How does a small protein grip an exposed β-strand surface where greasy side chains sit among charged ones? That is the problem posed by this site on the chemotaxis protein CheW from Mameliella, where isoleucine, leucine and valine lie beside arginine, glutamate and aspartate. Every structure and binding change described here is a computational prediction, not an observation.

Target sequence: MQLASTTVNDTPDTPYDAAPGYGGPVAPYLLCRSAGNQIGCHLTDIVEILRLRGDLLRGEARHDGYLGTLSHRAQVIPVFSIASLLGTTTRIEEGNACVLLFREGRQLFGAVADALEDVARCQTFGSPEEKMLRRPETGAFVPLFDLQTEIAITALDTGIALP

Starting minibinder, our first incumbent: SEVRLAYEVIVVDDGKRTSDVVIFYPGEKVEITVSDETLRRVRRARDGDEIELSDGWVFRRDGDRAYFYNDDGDAFEVDLKEATLLRL

Folding the sequences together gives this model.
Amino acid sequence: MQLASTTVNDTPDTPYDAAPGYGGPVAPYLLCRSAGNQIGCHLTDIVEILRLRGDLLRGEARHDGYLGTLSHRAQVIPVFSIASLLGTTTRIEEGNACVLLFREGRQLFGAVADALEDVARCQTFGSPEEKMLRRPETGAFVPLFDLQTEIAITALDTGIALP
Amino acid sequence: SEVRLAYEVIVVDDGKRTSDVVIFYPGEKVEITVSDETLRRVRRARDGDEIELSDGWVFRRDGDRAYFYNDDGDAFEVDLKEATLLRL
């Protein structure tokens, strides 16, 4: 990253600098902790949230972010680490961690977040490639993690693609 | 008199025949652990129903709104038309 030797760091405008109300509609976002960073997910993309317990996952974790499977309502659901998909290799800490269940096509997928922190109702900002959320209470920017897009790409790359 | 507006309530399946009801409001969250049976009663609640949860918390359905309150005077209101993952 270019280190700005200037002191102006009033949270530079996002690459998609628009007036309030520009962009998509207001929506609820779940704010999660993953590998020490806060990220946001569309709350409406999430079908269900499970507490991650030591006996929930089956199979061998892989370095590409795949953590194994879980059985839920008679479905076998592949599960991925958000932290690993963000390029960080961390162990999953039980207790606070959750599996976010979401659907892509006809397949359910799981994404592990280290903790659930907040919900924010806001619009997204920035480019299609680097969407950000602005927290209404603090003005802080949080990157948006698109569950369907990110996990679908990973599932294809790891050979865990549907059919 | 001190009803706080929650902007979302979600349910986290705890896997031990319990779930956590997580109430989000500005800058904070409150978690209430409930049995799966209690959660089913909450989800089936009709207008005017009150359901005891745990640790002195009570859920009340009132039309398009839901209330969570306890013996200590904490109270939350949720607009069910705006809640996303609250499957009540």
């Amino acid at each position: 990253m270019q280190l700005a030797s200037t002191t102006v760091n009033d949270t530079p405008d996002t690459p998609y600098d628009a007036a309030p109300g520009y962009g998509g509609p207001v929506a609820p976002y779940l704010l999660c902790r993953s590998a020490g960073n806060q990220i946001g997910c569309h709350l409406t993309d999430i079908v269900e949230i499970l507490r991650l317990r030591g006996d929930l996952l089956r199979g061998e974790a892989r370095h590409d972010g795949y953590l194994g499977t879980l059985s839920h309502r008679a479905q076998v659901i592949p599960v991925f680490s958000i932290a690993s998909l963000l390029g960080t290799t961390t162990r999953i800490e039980e207790g606070n961690a959750c599996v976010l269940l979401f659907r892509e096509g006809r397949q359910l997928f799981g994404a592990v977040a280290d903790a659930l922190e907040d919900v924010a109702r806001c619009q997204t900002f920035g480019s299609p490639e680097e969407k950000m959320l602005r927290r209404p209470e603090t003005g802080a920017f949080v990157p948006l993690f698109d569950l369907q897009t990110e996990i679908a790409i990973t599932a294809l790359d790891t050979g865990i693609a549907l059919p | 008199s001190e009803v706080r507006l929650a902007y979302e309530v979600i349910v986290v399946d705890d896997g031990k025949r319990t779930s956590d009801v997580v109430i989000f409001y500005p800058g904070e969250k409150v978690e209430i652990t409930v049995s799966d049976e209690t959660l089913r009663r909450v989800r089936r609640a009709r207008d005017g129903d009150e359901i005891e949860l745990s640790d002195g918390w009570v859920f009340r359905r009132d039309g398009d709104r839901a209330y969570f309150y306890n013996d200590d005077g904490d109270a939350f209101e949720v607009d069910l038309k705006e809640a996303t993952l609250l499957r009540l």

Each mutant is built on the incumbent, the best design so far, and compared with it. All edits are in the binder.

What happens to binding when the binder carries Asp13→Ser/Thr84→Ser? Asp13, in the first strand, pairs its backbone with target Ile49 and Arg51; loop residue Thr84 rests on target Pro28, Leu43 and Thr44.

Result: Binding probably deteriorates sharply, and no reliable pose emerges. Serine can still make backbone bonds, so lost packing or weaker strand preference may be responsible.

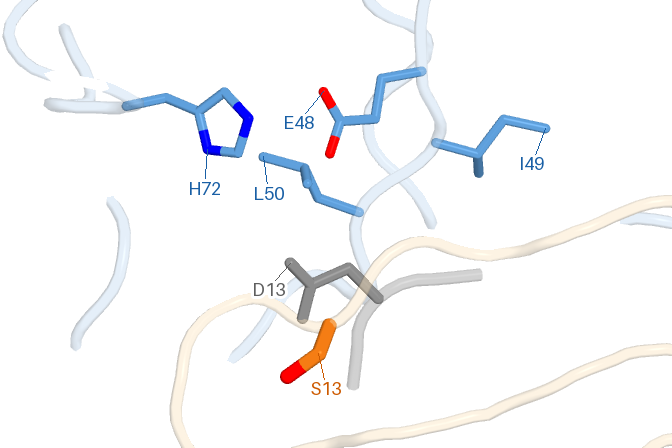
Asp13→Ser near target Glu48, Ile49 and Leu50, with the old side chain gray, the new one orange and the target blue. Only one of the repeated predictions is pictured each time, with dashes for its possible hydrogen bonds; the text goes by what most predictions agree on, which may be fewer bonds.

Is Tyr7→His/Ile10→Val expected to increase affinity? Both lie in the first strand, where Tyr7 makes a backbone hydrogen bond to target Arg121 and Ile10 grazes target Ile49 and Leu116.

Result: No; little change is expected. His7 only brushes the target while Val10 packs against Ile49, perhaps an even trade.

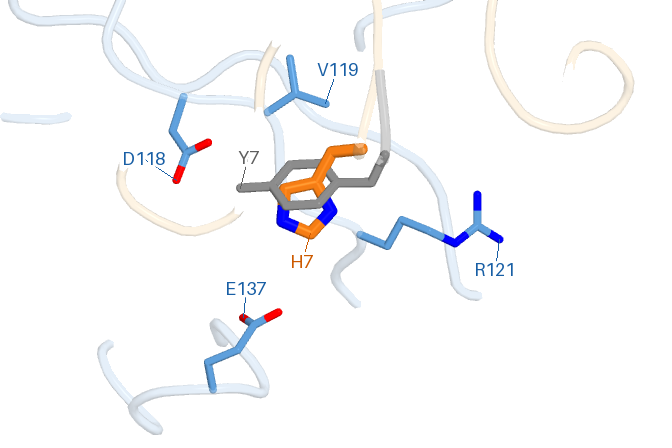
Tyr7→His near target Asp118, Val119 and Arg121.

Can I order Val12→Phe/Gly15→Glu without worrying about losing binding? Val12, in the first strand, lies against target Ile49 and Arg51; loop residue Gly15 skims target Arg53.

Result: Yes, binding should improve, and this becomes the incumbent. Phe12 rests on target Glu48 and pairs its backbone with Ile49 and Arg51, which binder Val11 now packs against. The strand seems to slide into a better register, though Glu15, near Arg53, may share the credit.

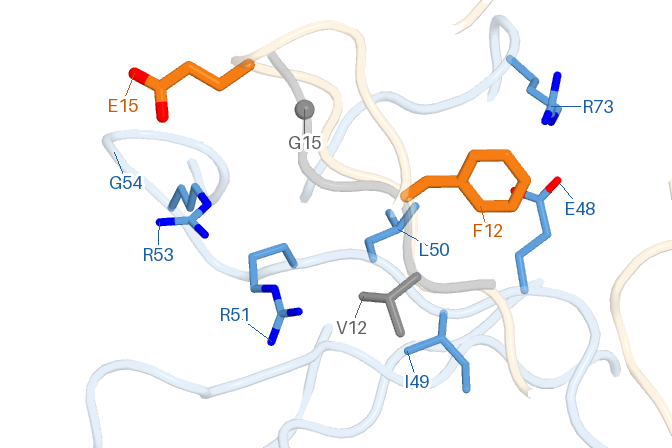
Val12→Phe/Gly15→Glu beside target Glu48, Ile49, Arg51 and Arg53.

True or false: Leu5→Arg/Tyr7→His/Asp14→Val changes binding very little. Leu5 has no stable contact, Tyr7 now covers target Pro28, Val119 and Arg121, and loop residue Asp14 hydrogen-bonds to target His72.

Result: False; predicted binding falls steeply. With no dependable pose, the contacts cannot identify the cause.

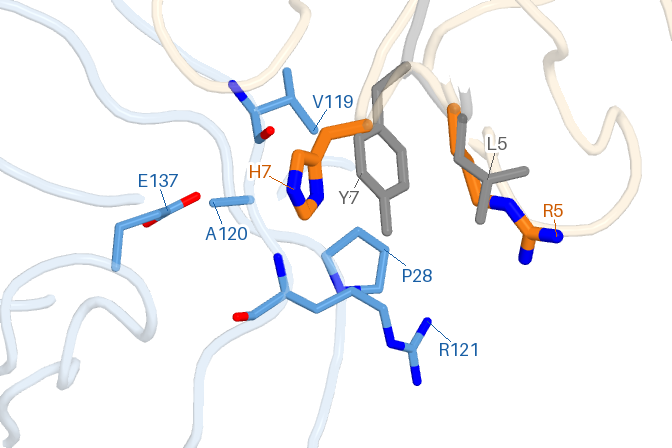
Tyr7→His and Leu5→Arg near target Pro28, Val119 and Arg121.

Is Pro26→Gln/Ala83→Asn likely to gain or lose affinity? Neither loop residue touches the target consistently.

Result: It is likely to lose affinity. Asn83 grazes target Arg121, and the shifted binder gives up its Glu82 salt bridge to that arginine and its Asp14 bond to target His72, which may explain the drop.

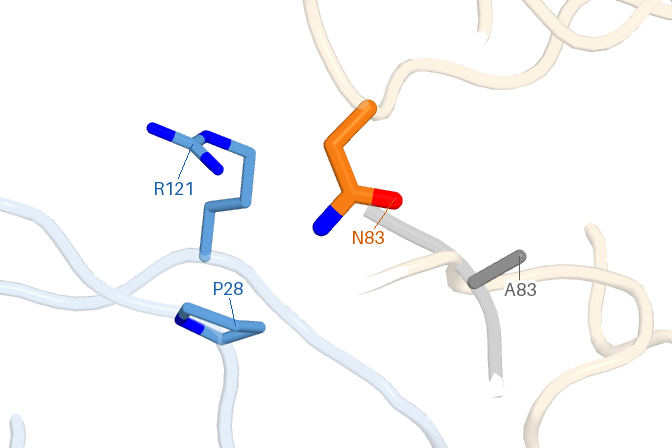
Ala83→Asn near target Pro28 and Arg121.

What happens with Val11→Thr/Asp20→Tyr? Val11 packs against target Ile49 and Arg51, and Asp20, in the second strand, forms a salt bridge with that arginine.

Result: Binding probably deteriorates badly, leaving no credible pose. Either a hydroxyl in a greasy contact or the loss of Arg51's charge partner could be costly.

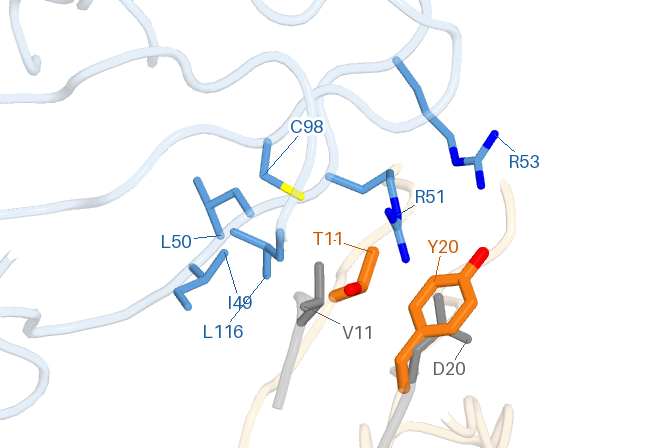
Val11→Thr/Asp20→Tyr around target Ile49, Leu50 and Arg51.

Should Asp14→Gln/Glu15→His/Glu82→Gln increase affinity? These loop acids respectively bond to target His72, skim target Arg53 and pair with target Arg121.

Result: No; a large decrease is expected, with no settled pose. Removing so much negative charge near target arginines plausibly weakens the attraction.

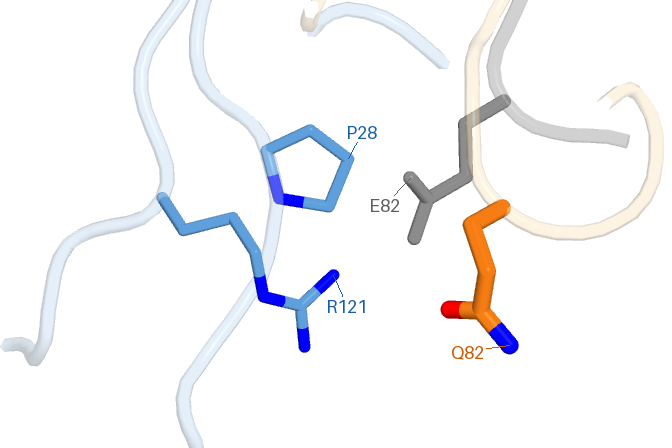
Glu82→Gln near target Pro28 and Arg121.

Can I safely order Tyr7→Asp/Ile10→Val/Arg17→Asn? Tyr7 covers target Pro28, Val119 and Arg121, Ile10 brushes target Ile49, and second-strand Arg17 has no regular partner.

Result: No, binding likely drops heavily, and the pose is uncertain. Val10 was tolerated earlier, so suspicion falls on Asn17 or on Asp7, a small acid replacing a ring on a partly greasy patch.

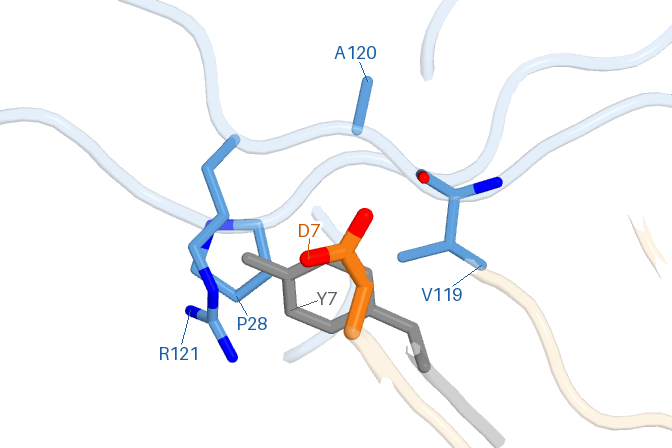
Tyr7→Asp near target Pro28, Val119 and Arg121.

True or false: Val21→Ile/Pro26→Gln/Leu85→His makes little difference. Neither second-strand Val21 nor the two loop residues holds a steady target contact.

Result: False; predicted binding improves, giving a new incumbent. His85 hydrogen-bonds to the backbone of target Ile46 and Val47, Gln26 grazes target Asp118, and Ile21 stays clear. In the shifted pose, binder Val11 gains target Leu50 and binder Gly27 bonds to Asp118. The benefit may be spread across these contacts.

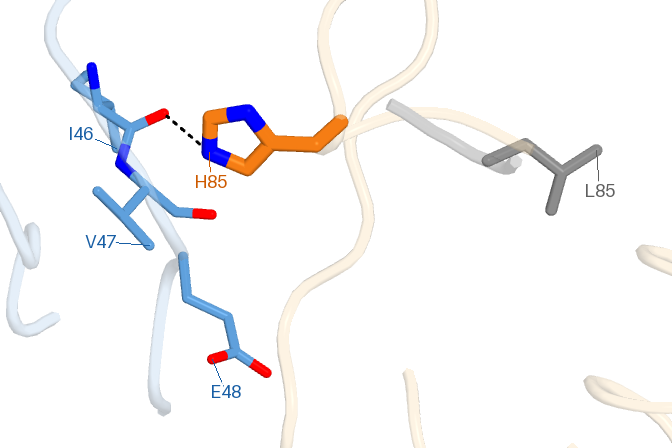
Leu85→His beside target Ile46, Val47 and Glu48.

Would Ile10→Val/Asp14→Val gain or lose affinity? Ile10 lightly touches target Ile49, and Asp14 bonds to target His72.

Result: Likely neither. Val14 settles against target Leu50 and Leu56, so hydrophobic contact apparently substitutes for the hydrogen bond.

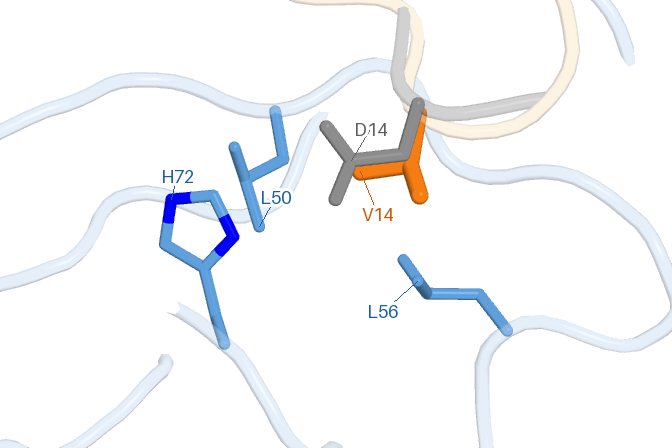
Asp14→Val among target Leu50, Leu56 and His72.

What happens with Gln26→Gly/Thr84→Ser/His85→Leu? Gln26 grazes target Asp118, Thr84 now has no stable contact, and His85 bonds to the backbone of target Ile46 and Val47.

Result: Binding probably stays level. Leu85 merely brushes the target, and Gly26 and Ser84 make no lasting contact. The histidine's bonds therefore look dispensable, and may not explain the earlier gain.

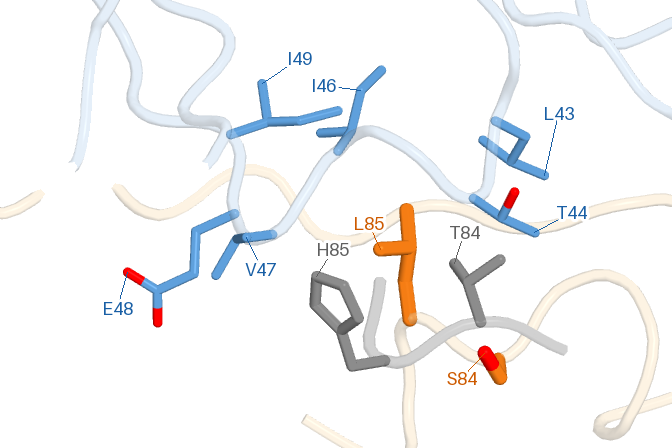
His85→Leu and Thr84→Ser near target Leu43, Ile46 and Val47.

Is Asp20→Glu/Phe24→Ala/Glu31→Lys expected to raise affinity? Asp20 and third-strand Glu31 both pair with target Arg51, while second-strand Phe24 spans target Leu116 through Val119.

Result: No; a large decrease is expected. Glu20 keeps its salt bridge, but Lys31 loses contact and Ala24 reaches only Val119. The missing ring and the reversed charge are both plausible causes.

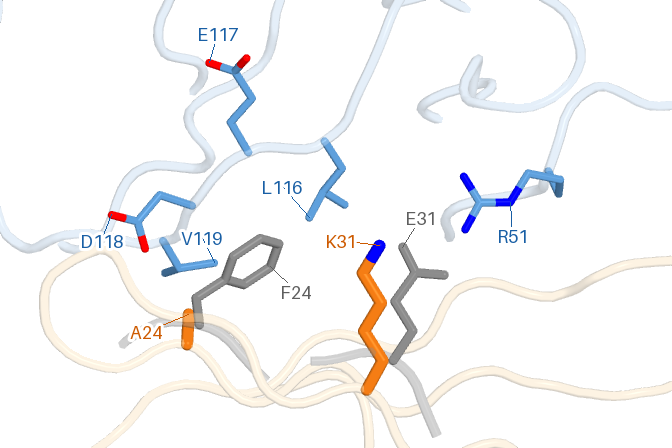
Phe24→Ala and Glu31→Lys with target Arg51 and Leu116 through Val119.

Can I order Glu15→Met/Phe24→Gln without risking binding? Glu15 now leans on target Arg53, and Phe24 covers target Leu116 through Val119.

Result: No, binding likely drops steeply, with no trustworthy pose. Glutamine is probably a poor substitute for a flat, nonpolar ring, although losing the acid near Arg53 could contribute.

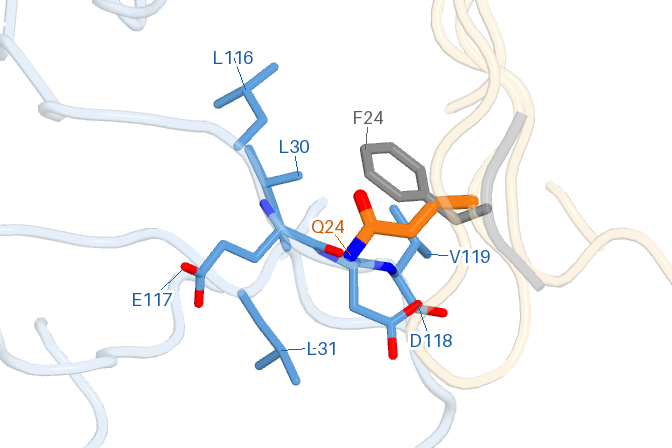
Phe24→Gln beside target Leu116 through Val119.

True or false: Tyr7→His/Phe24→Asn changes binding very little. Both rings rest on target Val119, with Tyr7 also on Arg121 and Phe24 extending to Leu116.

Result: False; modelled binding deteriorates greatly. The binder docks differently, and neither new residue keeps a contact. Since His7 was tolerated before, losing Phe24 is the likelier cause.

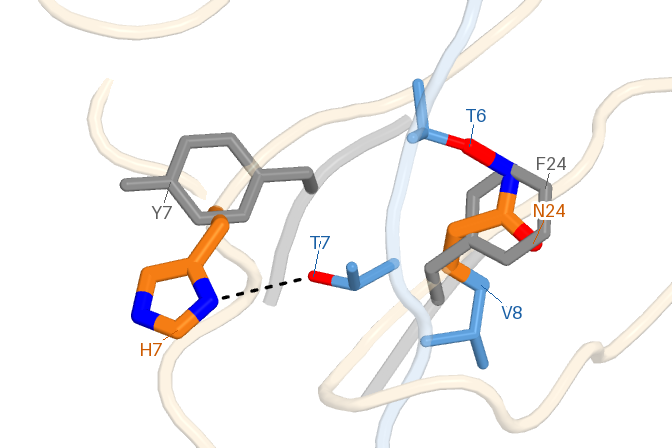
Phe24→Asn and Tyr7→His, drawn with target Thr6, Thr7 and Val8.

Is Ile10→Val/Glu52→Asp likely to gain or lose affinity? Ile10 skims target Ile49; Glu52, in the fourth strand, has no steady partner.

Result: Affinity probably holds. Val10 still skims Ile49 and Asp52 stays clear, as might be expected of conservative edits outside the main contacts.

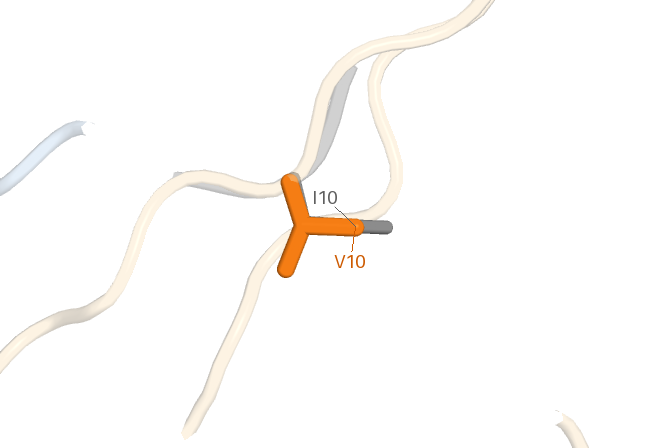
Ile10→Val, with no target residue near enough to draw.

What happens with Ile10→Met/Val11→Trp/Gly27→His? Ile10 brushes target Ile49, Val11 nestles against target Ile49, Leu50 and Arg51, and loop residue Gly27 bonds through its backbone to target Asp118.

Result: Binding probably deteriorates severely. Met10 takes over the backbone pairing from Phe12, Trp11 lies on target Arg51 and Arg53, and His27 loses contact. Tryptophan may be too bulky for valine's place, pushing the strand out of register.

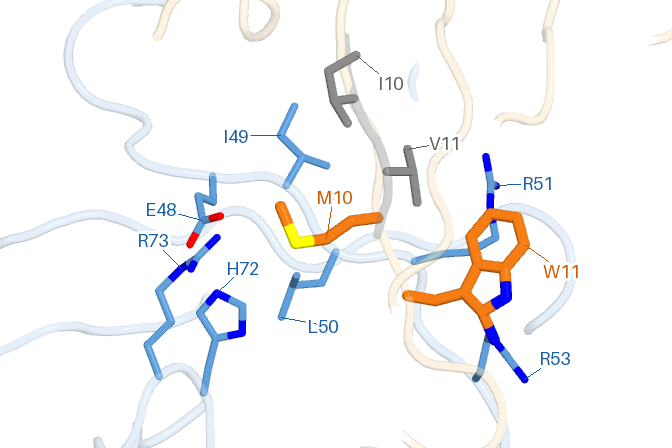
Val11→Trp and Ile10→Met along target Glu48 through Arg53.

Should Phe12→Val/Asp13→Leu/Lys16→Ala increase affinity? Phe12 rests on target Glu48 and pairs with the Ile49 and Arg51 backbone, Asp13 forms a salt bridge with target Arg53, and loop residue Lys16 sits near that like charge.

Result: No; a large decrease is expected. Backbone pairing moves to Leu13, as in the starting register, and the salt bridge disappears. These changes seem to outweigh any relief from removing the lysine.

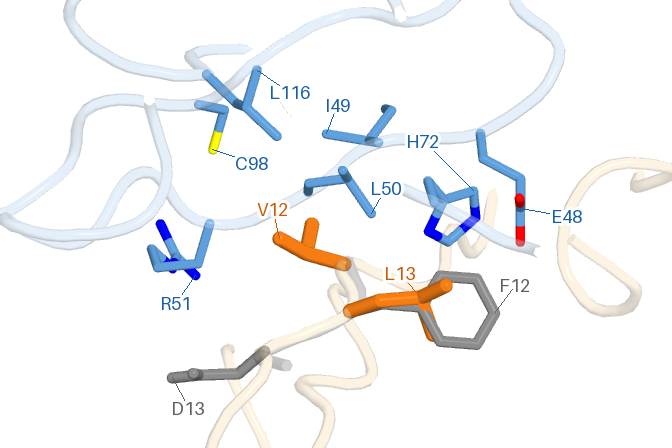
Phe12→Val and Asp13→Leu along target Glu48 through Arg51.

Can I order Tyr7→His/Thr84→Pro without losing binding? Tyr7 lies on target Val119 and Arg121, while Thr84 has no stable contact.

Result: Yes, binding should hold steady. His7 keeps both contacts and Pro84 meets target Leu43 and Thr44, but the shifted pose sheds others, perhaps cancelling any gain.

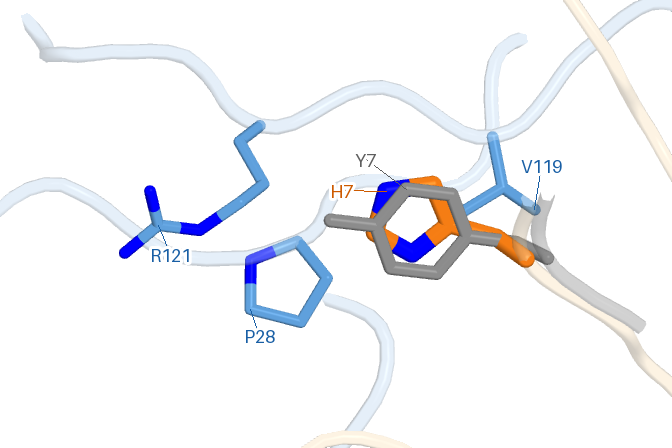
Tyr7→His near target Pro28, Val119 and Arg121.

The best design overall carries Val12→Phe/Gly15→Glu/Val21→Ile/Pro26→Gln/Leu85→His. It is predicted to bind far better than the start, with a confidently modelled interface.

Final sequence: SEVRLAYEVIVFDDEKRTSDIVIFYQGEKVEITVSDETLRRVRRARDGDEIELSDGWVFRRDGDRAYFYNDDGDAFEVDLKEATHLRL

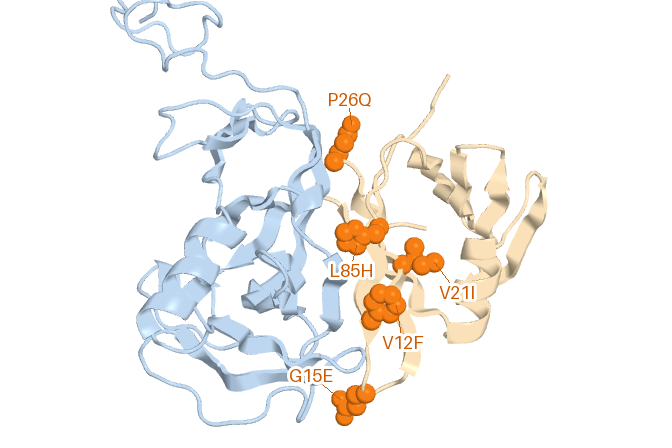
The final complex, with the target pale blue, the binder pale orange and the changed side chains as orange spheres.

What, then, does this target want? Because edits always came in groups, individual assignments remain inferences. The predictions favor a binder strand paired with target Ile49 and Arg51 through Phe12, with a compact hydrophobic residue at binder position 11 and a phenylalanine at 24 covering target Leu116 through Val119. They also favor acids facing the target's arginines: Asp20 and Glu31 for Arg51, Asp13 and possibly Glu15 for Arg53, and Glu82 for Arg121.

There is latitude elsewhere in the binder: tyrosine or histidine at 7, isoleucine or valine at 10, aspartate or valine at 14, and histidine or leucine at 85. The predictions argue against small or polar replacements for Phe24, bulk or polarity at 11, stripping or reversing the acids that face the arginines, and edits that move the strand out of register.